# Reading a nanobody interface on a Mur ligase domain

The surface this nanobody covers is a patch of loops and a short helical stretch on a bacterial Mur ligase C-terminal domain-containing protein. It offers aromatic rings, polar groups and several positive charges.

Target sequence: MPHRIEFAGEKGEVKFYDDSKGTNVDAVLRALQTFSSPVILLLGGRDKDGNFEALKPLLSEKTKQAILFGEARERIEPQISQSVPISKEATLKAAIQTAYRIAKPGDIVLLSPGCASFDEFSNYKERGNFFKEEVKNL

Starting nanobody: QVQLQESGGGLVQAGGSLRLSCAASGNTSSIDFMGWYRQAPGKEREFVAGIEDGTTGYADSVKGRFTISRDNAKNTVYLQMNSLKPEDTAVYYCAALDSVTYLEYWGQGTQVTVSS

Structure prediction before any mutation:
């Protein structure tokens, strides 16, 4: 599939990537593998039965911070908390703001939610468009 | 490349039920969202219910009354609408998203009219 990860913008030498169509854990695995340097990962939404433990090896290698958001954040945290530093936010908007606050020049912020969008959005395209718009407004 | 055909609309009295169907045909292998939207006269189209990678979601106005389901063998999604209200009167549209092309596909709509 061309462009699973879409460049959403750059602010303060921090690059933001939108992988909102990543609605399951396998998509997050593939997204993390595309980056050569550690990322700040936004992970969350509405989960059904996702196996987030499968992320643990790539989280320890490829992720400097996971920011868990939305409805699934409490379900995801215990599955991955020993592999990566965790922040939790109630909403995607708050997660984007936290990611920008903690990022340093040269860091990458990746939205690869691993969850359905229905806790805050009507579909993953709306979630992706929201992410891109929020990045513009940072 | 994807065609969506809605059926099941009609006239029903308040408190009644209808079941809408949306059959998808064509190249459906990368469709990972299907859902229902509605548009009442003079209003903007609004989300009603959806299935995204197997997870369901609902607009607040229909939670507890409407149920979305999918028959994977038939590539068909259903909207079971119970306890219908006059406010549910609208044209109901089926929509699908292609995860590869980002194209949106829409059916032609089916009228639901709820009389008081």
């Amino acid at each position: 599939m061309p462009h699973r990860i879409e460049f959403a913008g750059e602010k303060g030498e921090v690059k933001f990537y939108d992988d909102s169509k990543g609605t399951n854990v396998d998509a997050v695995l593939r997204a993390l593998q595309t980056f050569s340097s550690p990322v700040i990962l936004l992970l969350g939404g509405r989960d059904k039965d996702g196996n987030f433990e499968a992320l643990k090896p790539l989280l320890s290698e490829k992720t400097k911070q996971a920011i868990l958001f939305g409805e699934a954040r409490e379900r995801i945290e215990p599955q991955i908390s020993q592999s990566v530093p965790i922040s939790k936010e109630a909403t995607l908007k708050a997660a984007i703001q936290t990611a920008y606050r903690i990022a340093k020049p040269g860091d990458i912020v990746l939205l690869s939610p691993g969850c359905a969008s229905f806790d805050e959005f009507s579909n993953y395209k709306e979630r992706g468009n929201f992410f891109k718009e929020e990045v513009k407004n940072l | 490349q994807v065609q969506l055909q809605e059926s099941g609309g009609g006239l029903v009295q308040a408190g009644g039920s209808l079941r809408l169907s949306c059959a998808a045909s064509g190249n459906t292998s990368s469709i990972d969202f299907m859902g229902w939207y509605r548009q009442a006269p003079g209003k903007e189209r609004e989300f009603v219910a959806g299935i995204e990678d197997g997870t369901t979601g609902y607009a607040d106005s229909v939670k507890g009354r409407f149920t979305i389901s999918r028959d994977n063998a038939k590539n068909t999604v259903y909207l079971q609408m119970n306890s219908l209200k006059p406010e549910d009167t609208a044209v109901y549209y089926c929509a699908a998203l292609d995860s590869v092309t980002y194209l949106e596909y829409w059916g032609q709509g089916t009228q639901v009219t709820v009389s008081s």

The structures and outcomes described here all come from computation, and none has been checked in the laboratory. Residues are numbered sequentially along each chain, without an antibody scheme.

At the start, the binder's three recognition loops, CDR1 to CDR3, converge on target Asn123 and Tyr124. Each mutant is compared with the parent sequence, meaning the best design so far.

## p.Tyr102Phe

Does the hydroxyl of CDR3 residue Tyr102 matter? The predicted effect of p.Tyr102Phe is neutral, and the parent sequence stays. Tyrosine rests against target Lys21, whereas phenylalanine lies against Pro2, His3 and Tyr124, an exchange with no evident advantage.

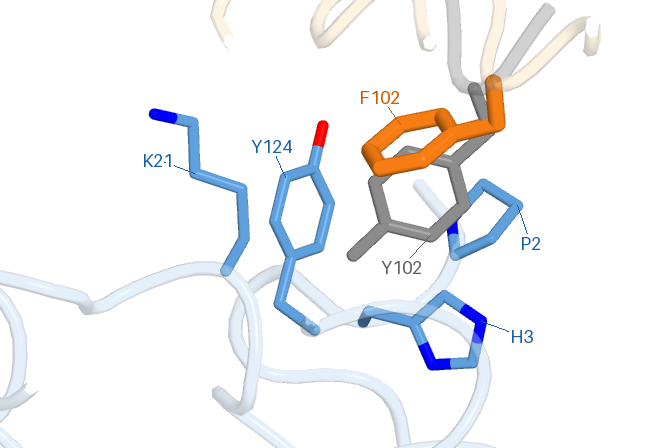
The p.Tyr102Phe site, with the old side chain gray, the new one orange, and target Pro2, His3, Lys21 and Tyr124 blue. These views use one predicted model apiece and draw its polar contacts as dashes; the discussion ignores those that don't recur across predictions.

## p.Tyr102Ala

What if the whole ring goes? With p.Tyr102Ala the mutant ranks better and becomes the parent sequence. Alanine gives up target Lys21, sits against Pro2 and forms a backbone hydrogen bond to Lys125. A small side chain may let the loop settle more comfortably.

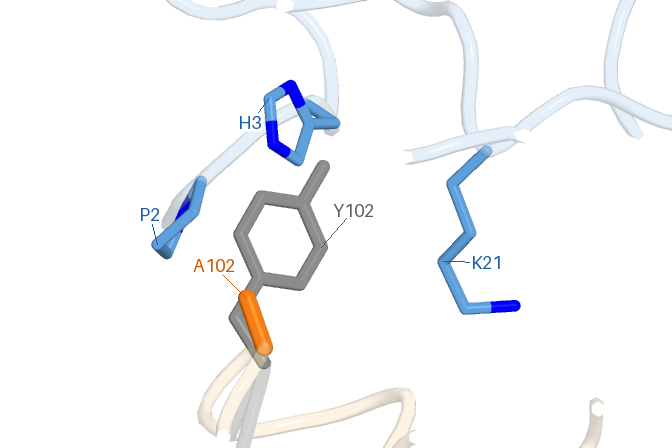
Substitution p.Tyr102Ala beside target Pro2, His3 and Lys21.

## p.Gly50Tyr and p.Gly57Met

Can two CDR2 glycines take large side chains? Together, p.Gly50Tyr and p.Gly57Met rank far worse and are dropped. Both glycines graze target Phe118, and Gly57 also brushes Arg46. The mutant cannot be placed reliably on the target, so crowding or altered loop shape is only a possible explanation.

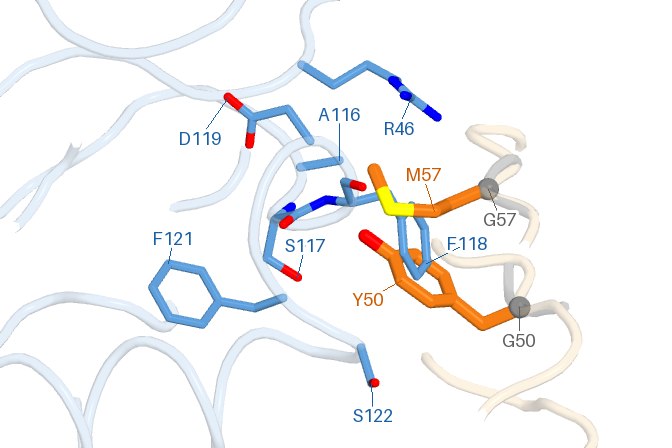
Substitutions p.Gly50Tyr and p.Gly57Met laid onto the parent's pose, near target Arg46 and Phe118.

## p.Asp53Leu and p.Val100Ile

How does extra hydrocarbon in CDR2 and CDR3 fare? The predicted effect of p.Asp53Leu with p.Val100Ile is negative, so neither is kept. Aspartate hydrogen-bonds to target Thr23 and Asn24, which leucine merely skims, and binder Glu52 loses its packing against Thr23. Position 100 stays in faint contact with the target's N-terminus, making the lost polar bonds the likelier cause.

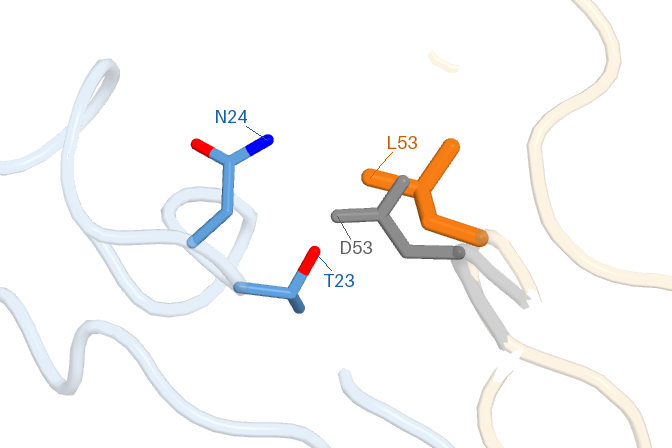
Substitution p.Asp53Leu with target Thr23 and Asn24.

## p.Phe33Asn and p.Leu97Glu

What about making the central contacts polar? Combining p.Phe33Asn in CDR1 with p.Leu97Glu in CDR3 ranks far worse, and the parent sequence stands. Phenylalanine covers target Phe118 and Asn123, while asparagine only brushes Tyr124. Glutamate gives up leucine's contact with target Asn123 but hydrogen-bonds to Tyr124 and pairs with Lys125.

Elsewhere, salt bridges form to target Lys48, while binder Asp32 loses its hold on target Lys21 and Tyr124. The new charge pairs apparently cannot repay these losses.

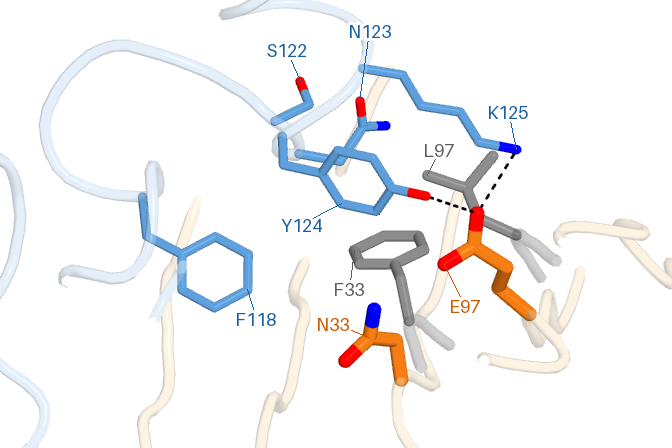
Substitutions p.Phe33Asn and p.Leu97Glu among target Phe118, Asn123, Tyr124 and Lys125.

## p.Ala102Tyr and p.Glu104Tyr

Do two tyrosines suit CDR3? The mutant carrying p.Ala102Tyr and p.Glu104Tyr ranks worse and is set aside. Tyr102 keeps the backbone bond to target Lys125, adds one to the backbone of Pro2, and reaches His3 and Tyr124. Tyr104 trades a salt bridge with target Lys125 for a hydrogen bond to Asn123, against which binder Leu97 stops packing. More contacts need not mean a better fit.

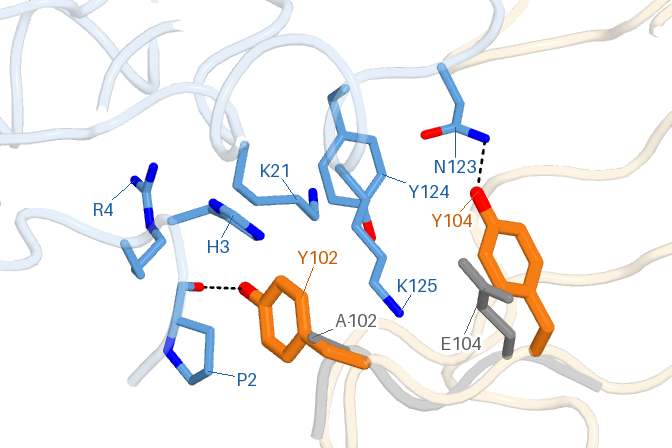
Substitutions p.Ala102Tyr and p.Glu104Tyr near target Pro2, His3 and Asn123 to Lys125.

## p.Glu52Gln and p.Gly54Trp

What happens when CDR2 swaps an acid for an amide and gains a ring? For p.Glu52Gln with p.Gly54Trp, the predicted effect is strongly negative, and both are discarded. In the parent, Glu52 hydrogen-bonds to target Ser117 and the backbones of Ser117 and Tyr124, while Gly54 grazes Lys48. No dependable complex emerges for the mutant, so contacts cannot apportion the blame.

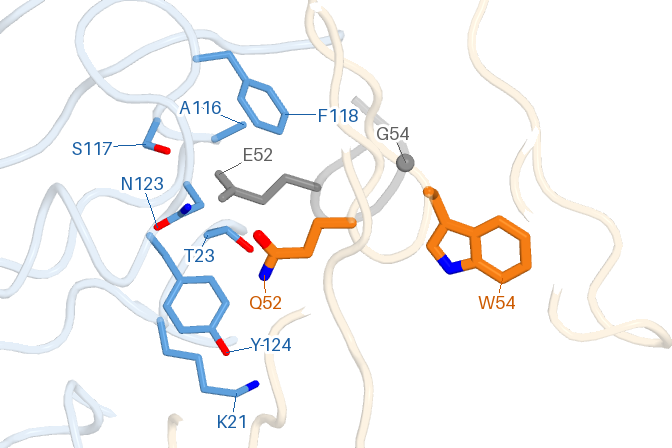
Substitutions p.Glu52Gln and p.Gly54Trp with target Thr23, Ser117, Phe118 and Tyr124.

## p.Thr56Ser and p.Val100Tyr

How sensitive is the rim? With p.Thr56Ser and p.Val100Tyr the ranking is about the same, leaving the parent sequence in place. In CDR2, serine skims target Arg46 and Phe118 just as threonine does. In CDR3, valine hardly reaches target Pro2, and tyrosine leans on Met1, perhaps too peripheral a contact to matter.

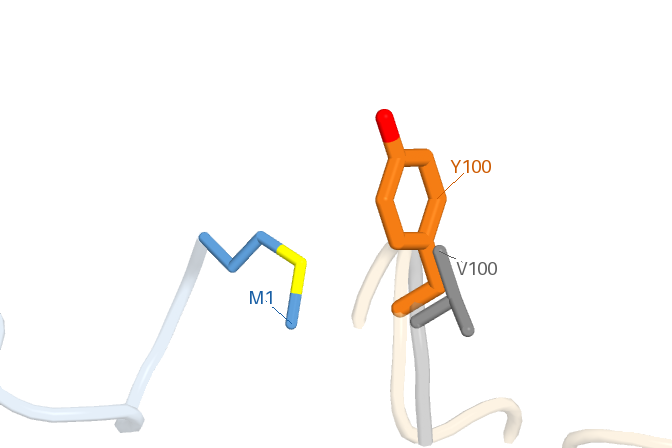
Substitution p.Val100Tyr next to target Met1.

## p.Glu52Val and p.Thr56Gln

Can CDR2 use a short hydrophobic residue and a longer amide? The pair p.Glu52Val and p.Thr56Gln ranks worse and goes no further. Valine retains only target Phe118 from glutamate's broad set of contacts and makes none of its hydrogen bonds. Position 56 remains marginal, so the missing glutamate network probably explains the result.

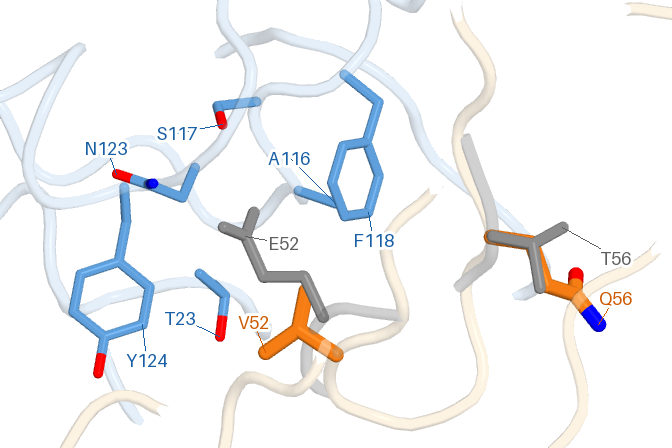
Substitutions p.Glu52Val and p.Thr56Gln with target Ser117, Phe118 and Tyr124.

## p.Phe33Tyr and p.Leu97Ile

What do conservative changes at the centre do? The predicted effect of p.Phe33Tyr with p.Leu97Ile is positive, and both join the parent sequence. Tyrosine preserves the ring's contacts with target Phe118 and Asn123, adding packing against Ser122 and a hydrogen bond to its backbone. Isoleucine holds target Asn123 and Tyr124 but releases Lys125. The new bond plausibly helps, although neither substitution is tested alone.

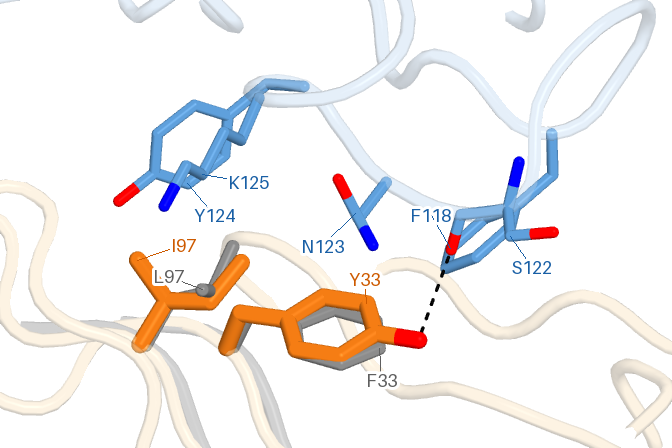
Substitutions p.Phe33Tyr and p.Leu97Ile beside target Phe118 and Ser122 to Lys125.

## p.Gly57Met and p.Ser99Asp

How does an acid near target Lys21 combine with a bulkier CDR2? Pairing p.Gly57Met with p.Ser99Asp ranks far worse, so neither is retained. In the parent, CDR3's Ser99 lies against that lysine, and Gly57 grazes target Arg46 and Phe118. The mutant has no trustworthy placement. Both mutants containing Met57 share this fate, which casts suspicion on it without isolating it.

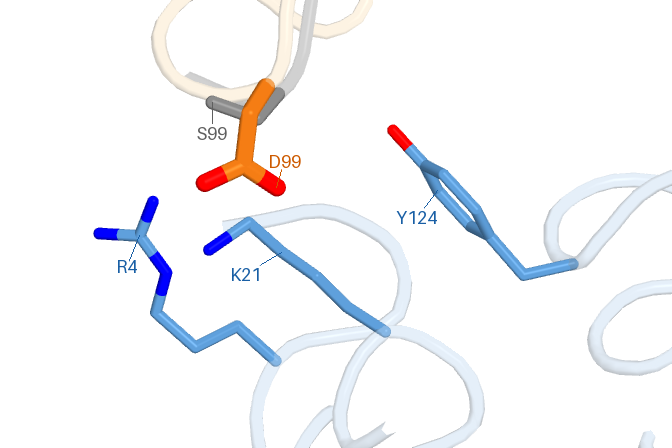
Substitution p.Ser99Asp laid onto the parent's pose, near target Arg4, Lys21 and Tyr124.

## p.Thr55Ala and p.Ile97Tyr

What if one side chain shrinks while another grows? A strongly negative predicted effect follows p.Thr55Ala with p.Ile97Tyr, and the parent sequence is unchanged. CDR2 position 55 leaves target Arg46 and Ala116 for Lys48, which binder Asp53 also engages. Position 97 keeps target Tyr124 but exchanges Asn123 for Lys125, and binder Ala102 loses its backbone bond. Both loops seem to be displaced.

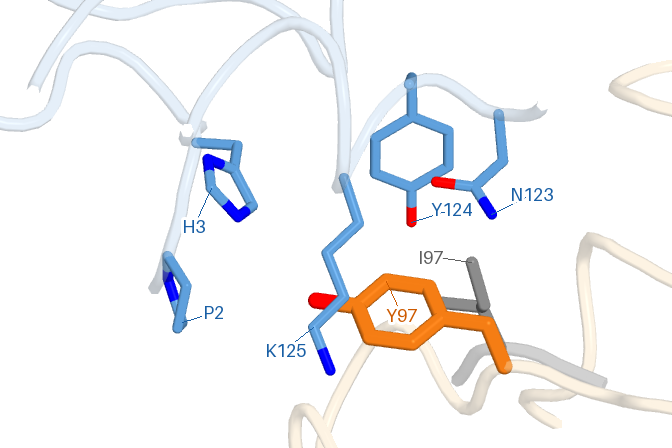
Substitution p.Ile97Tyr among target Pro2, His3 and Asn123 to Lys125.

## p.Tyr33Leu and p.Glu52His

Can leucine and histidine serve at the centre? With p.Tyr33Leu and p.Glu52His, the mutant ranks far worse and is abandoned. The parent's residues both touch target Phe118 and hydrogen-bond to the target's backbone. Their replacements yield no reliable arrangement, possibly because two anchors are disturbed at once.

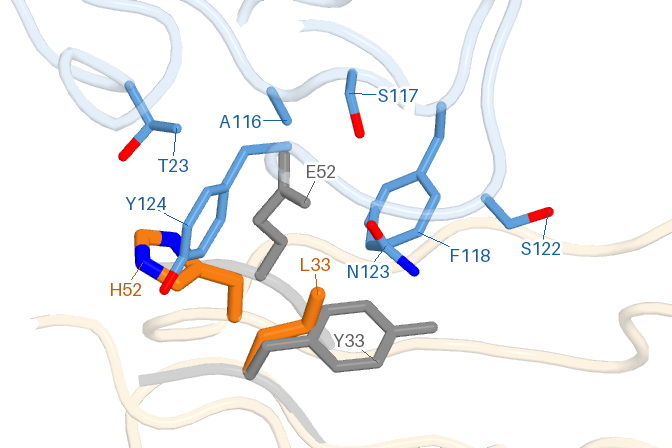
Substitutions p.Tyr33Leu and p.Glu52His laid onto the parent's pose, with target Ser117, Phe118, Ser122 and Tyr124.

## p.Gly54Trp and p.Ala102His

Is there a place for rings at two small positions? The predicted effect of p.Gly54Trp with p.Ala102His is strongly negative, and neither carries forward. Glycine's backbone bond to target Lys48 disappears, and tryptophan finds no stable partner. Histidine touches target Pro2 and His3 but lacks alanine's bond to Lys125. Binder Tyr33, Glu52 and Ile97 also lose packing, suggesting that the bulk unsettles the centre.

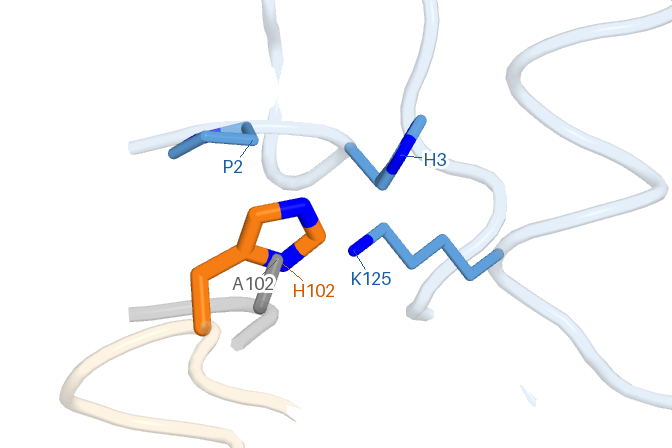
Substitution p.Ala102His near target Pro2, His3 and Lys125.

## p.Asp32Leu and p.Glu104Met

What comes of making two acids hydrophobic? Together, p.Asp32Leu in CDR1 and p.Glu104Met in CDR3 rank better and are kept. Leucine stays against target Tyr124 without aspartate's hydrogen bond. Methionine gives up the salt bridge to target Lys125 and only brushes it and Asn123.

The benefit may be indirect: binder Tyr33 now reaches target Tyr124, binder Glu52 meets Ala116, and the backbone of binder Thr56 bonds to Arg46. Neither substitution can claim the credit alone.

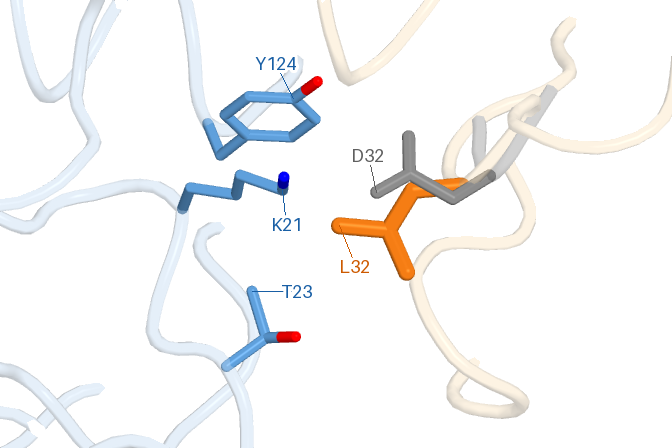
Substitution p.Asp32Leu beside target Lys21, Thr23 and Tyr124.

## The resulting design

The best design overall carries p.Asp32Leu, p.Phe33Tyr, p.Leu97Ile, p.Tyr102Ala and p.Glu104Met. It ranks far better than the start, and its interface is predicted with confidence.

Final sequence: QVQLQESGGGLVQAGGSLRLSCAASGNTSSILYMGWYRQAPGKEREFVAGIEDGTTGYADSVKGRFTISRDNAKNTVYLQMNSLKPEDTAVYYCAAIDSVTALMYWGQGTQVTVSS

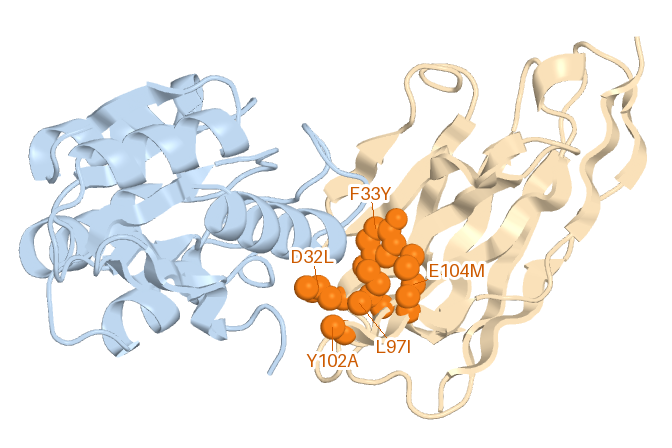
The whole final complex, with the target pale blue, the binder pale orange and the side chains that differ from the start as orange spheres.

## What this target wants

The predictions favor close packing around target Phe118 and Ser122 to Tyr124. The binder supplies it through a tyrosine at 33 that also bonds to the target's backbone, a branched aliphatic residue at 97, and leucine at 32, introduced alongside methionine at 104. Framework Tyr37 and Phe47 support this patch but are never varied.

In CDR2, they favor Glu52 for its bonds to target Ser117 and Tyr124, and Asp53 facing target Thr23 and Asn24. In CDR3, small alanine is preferred at 102, while position 100 appears tolerant.

On the evidence of paired substitutions, the predictions discourage bulk at binder glycines 50, 54 and 57, losing the ring at 33, replacing Glu52, and putting an acid or a ring at 97. Extra salt bridges to the target's lysines do not appear to compensate for a disturbed centre.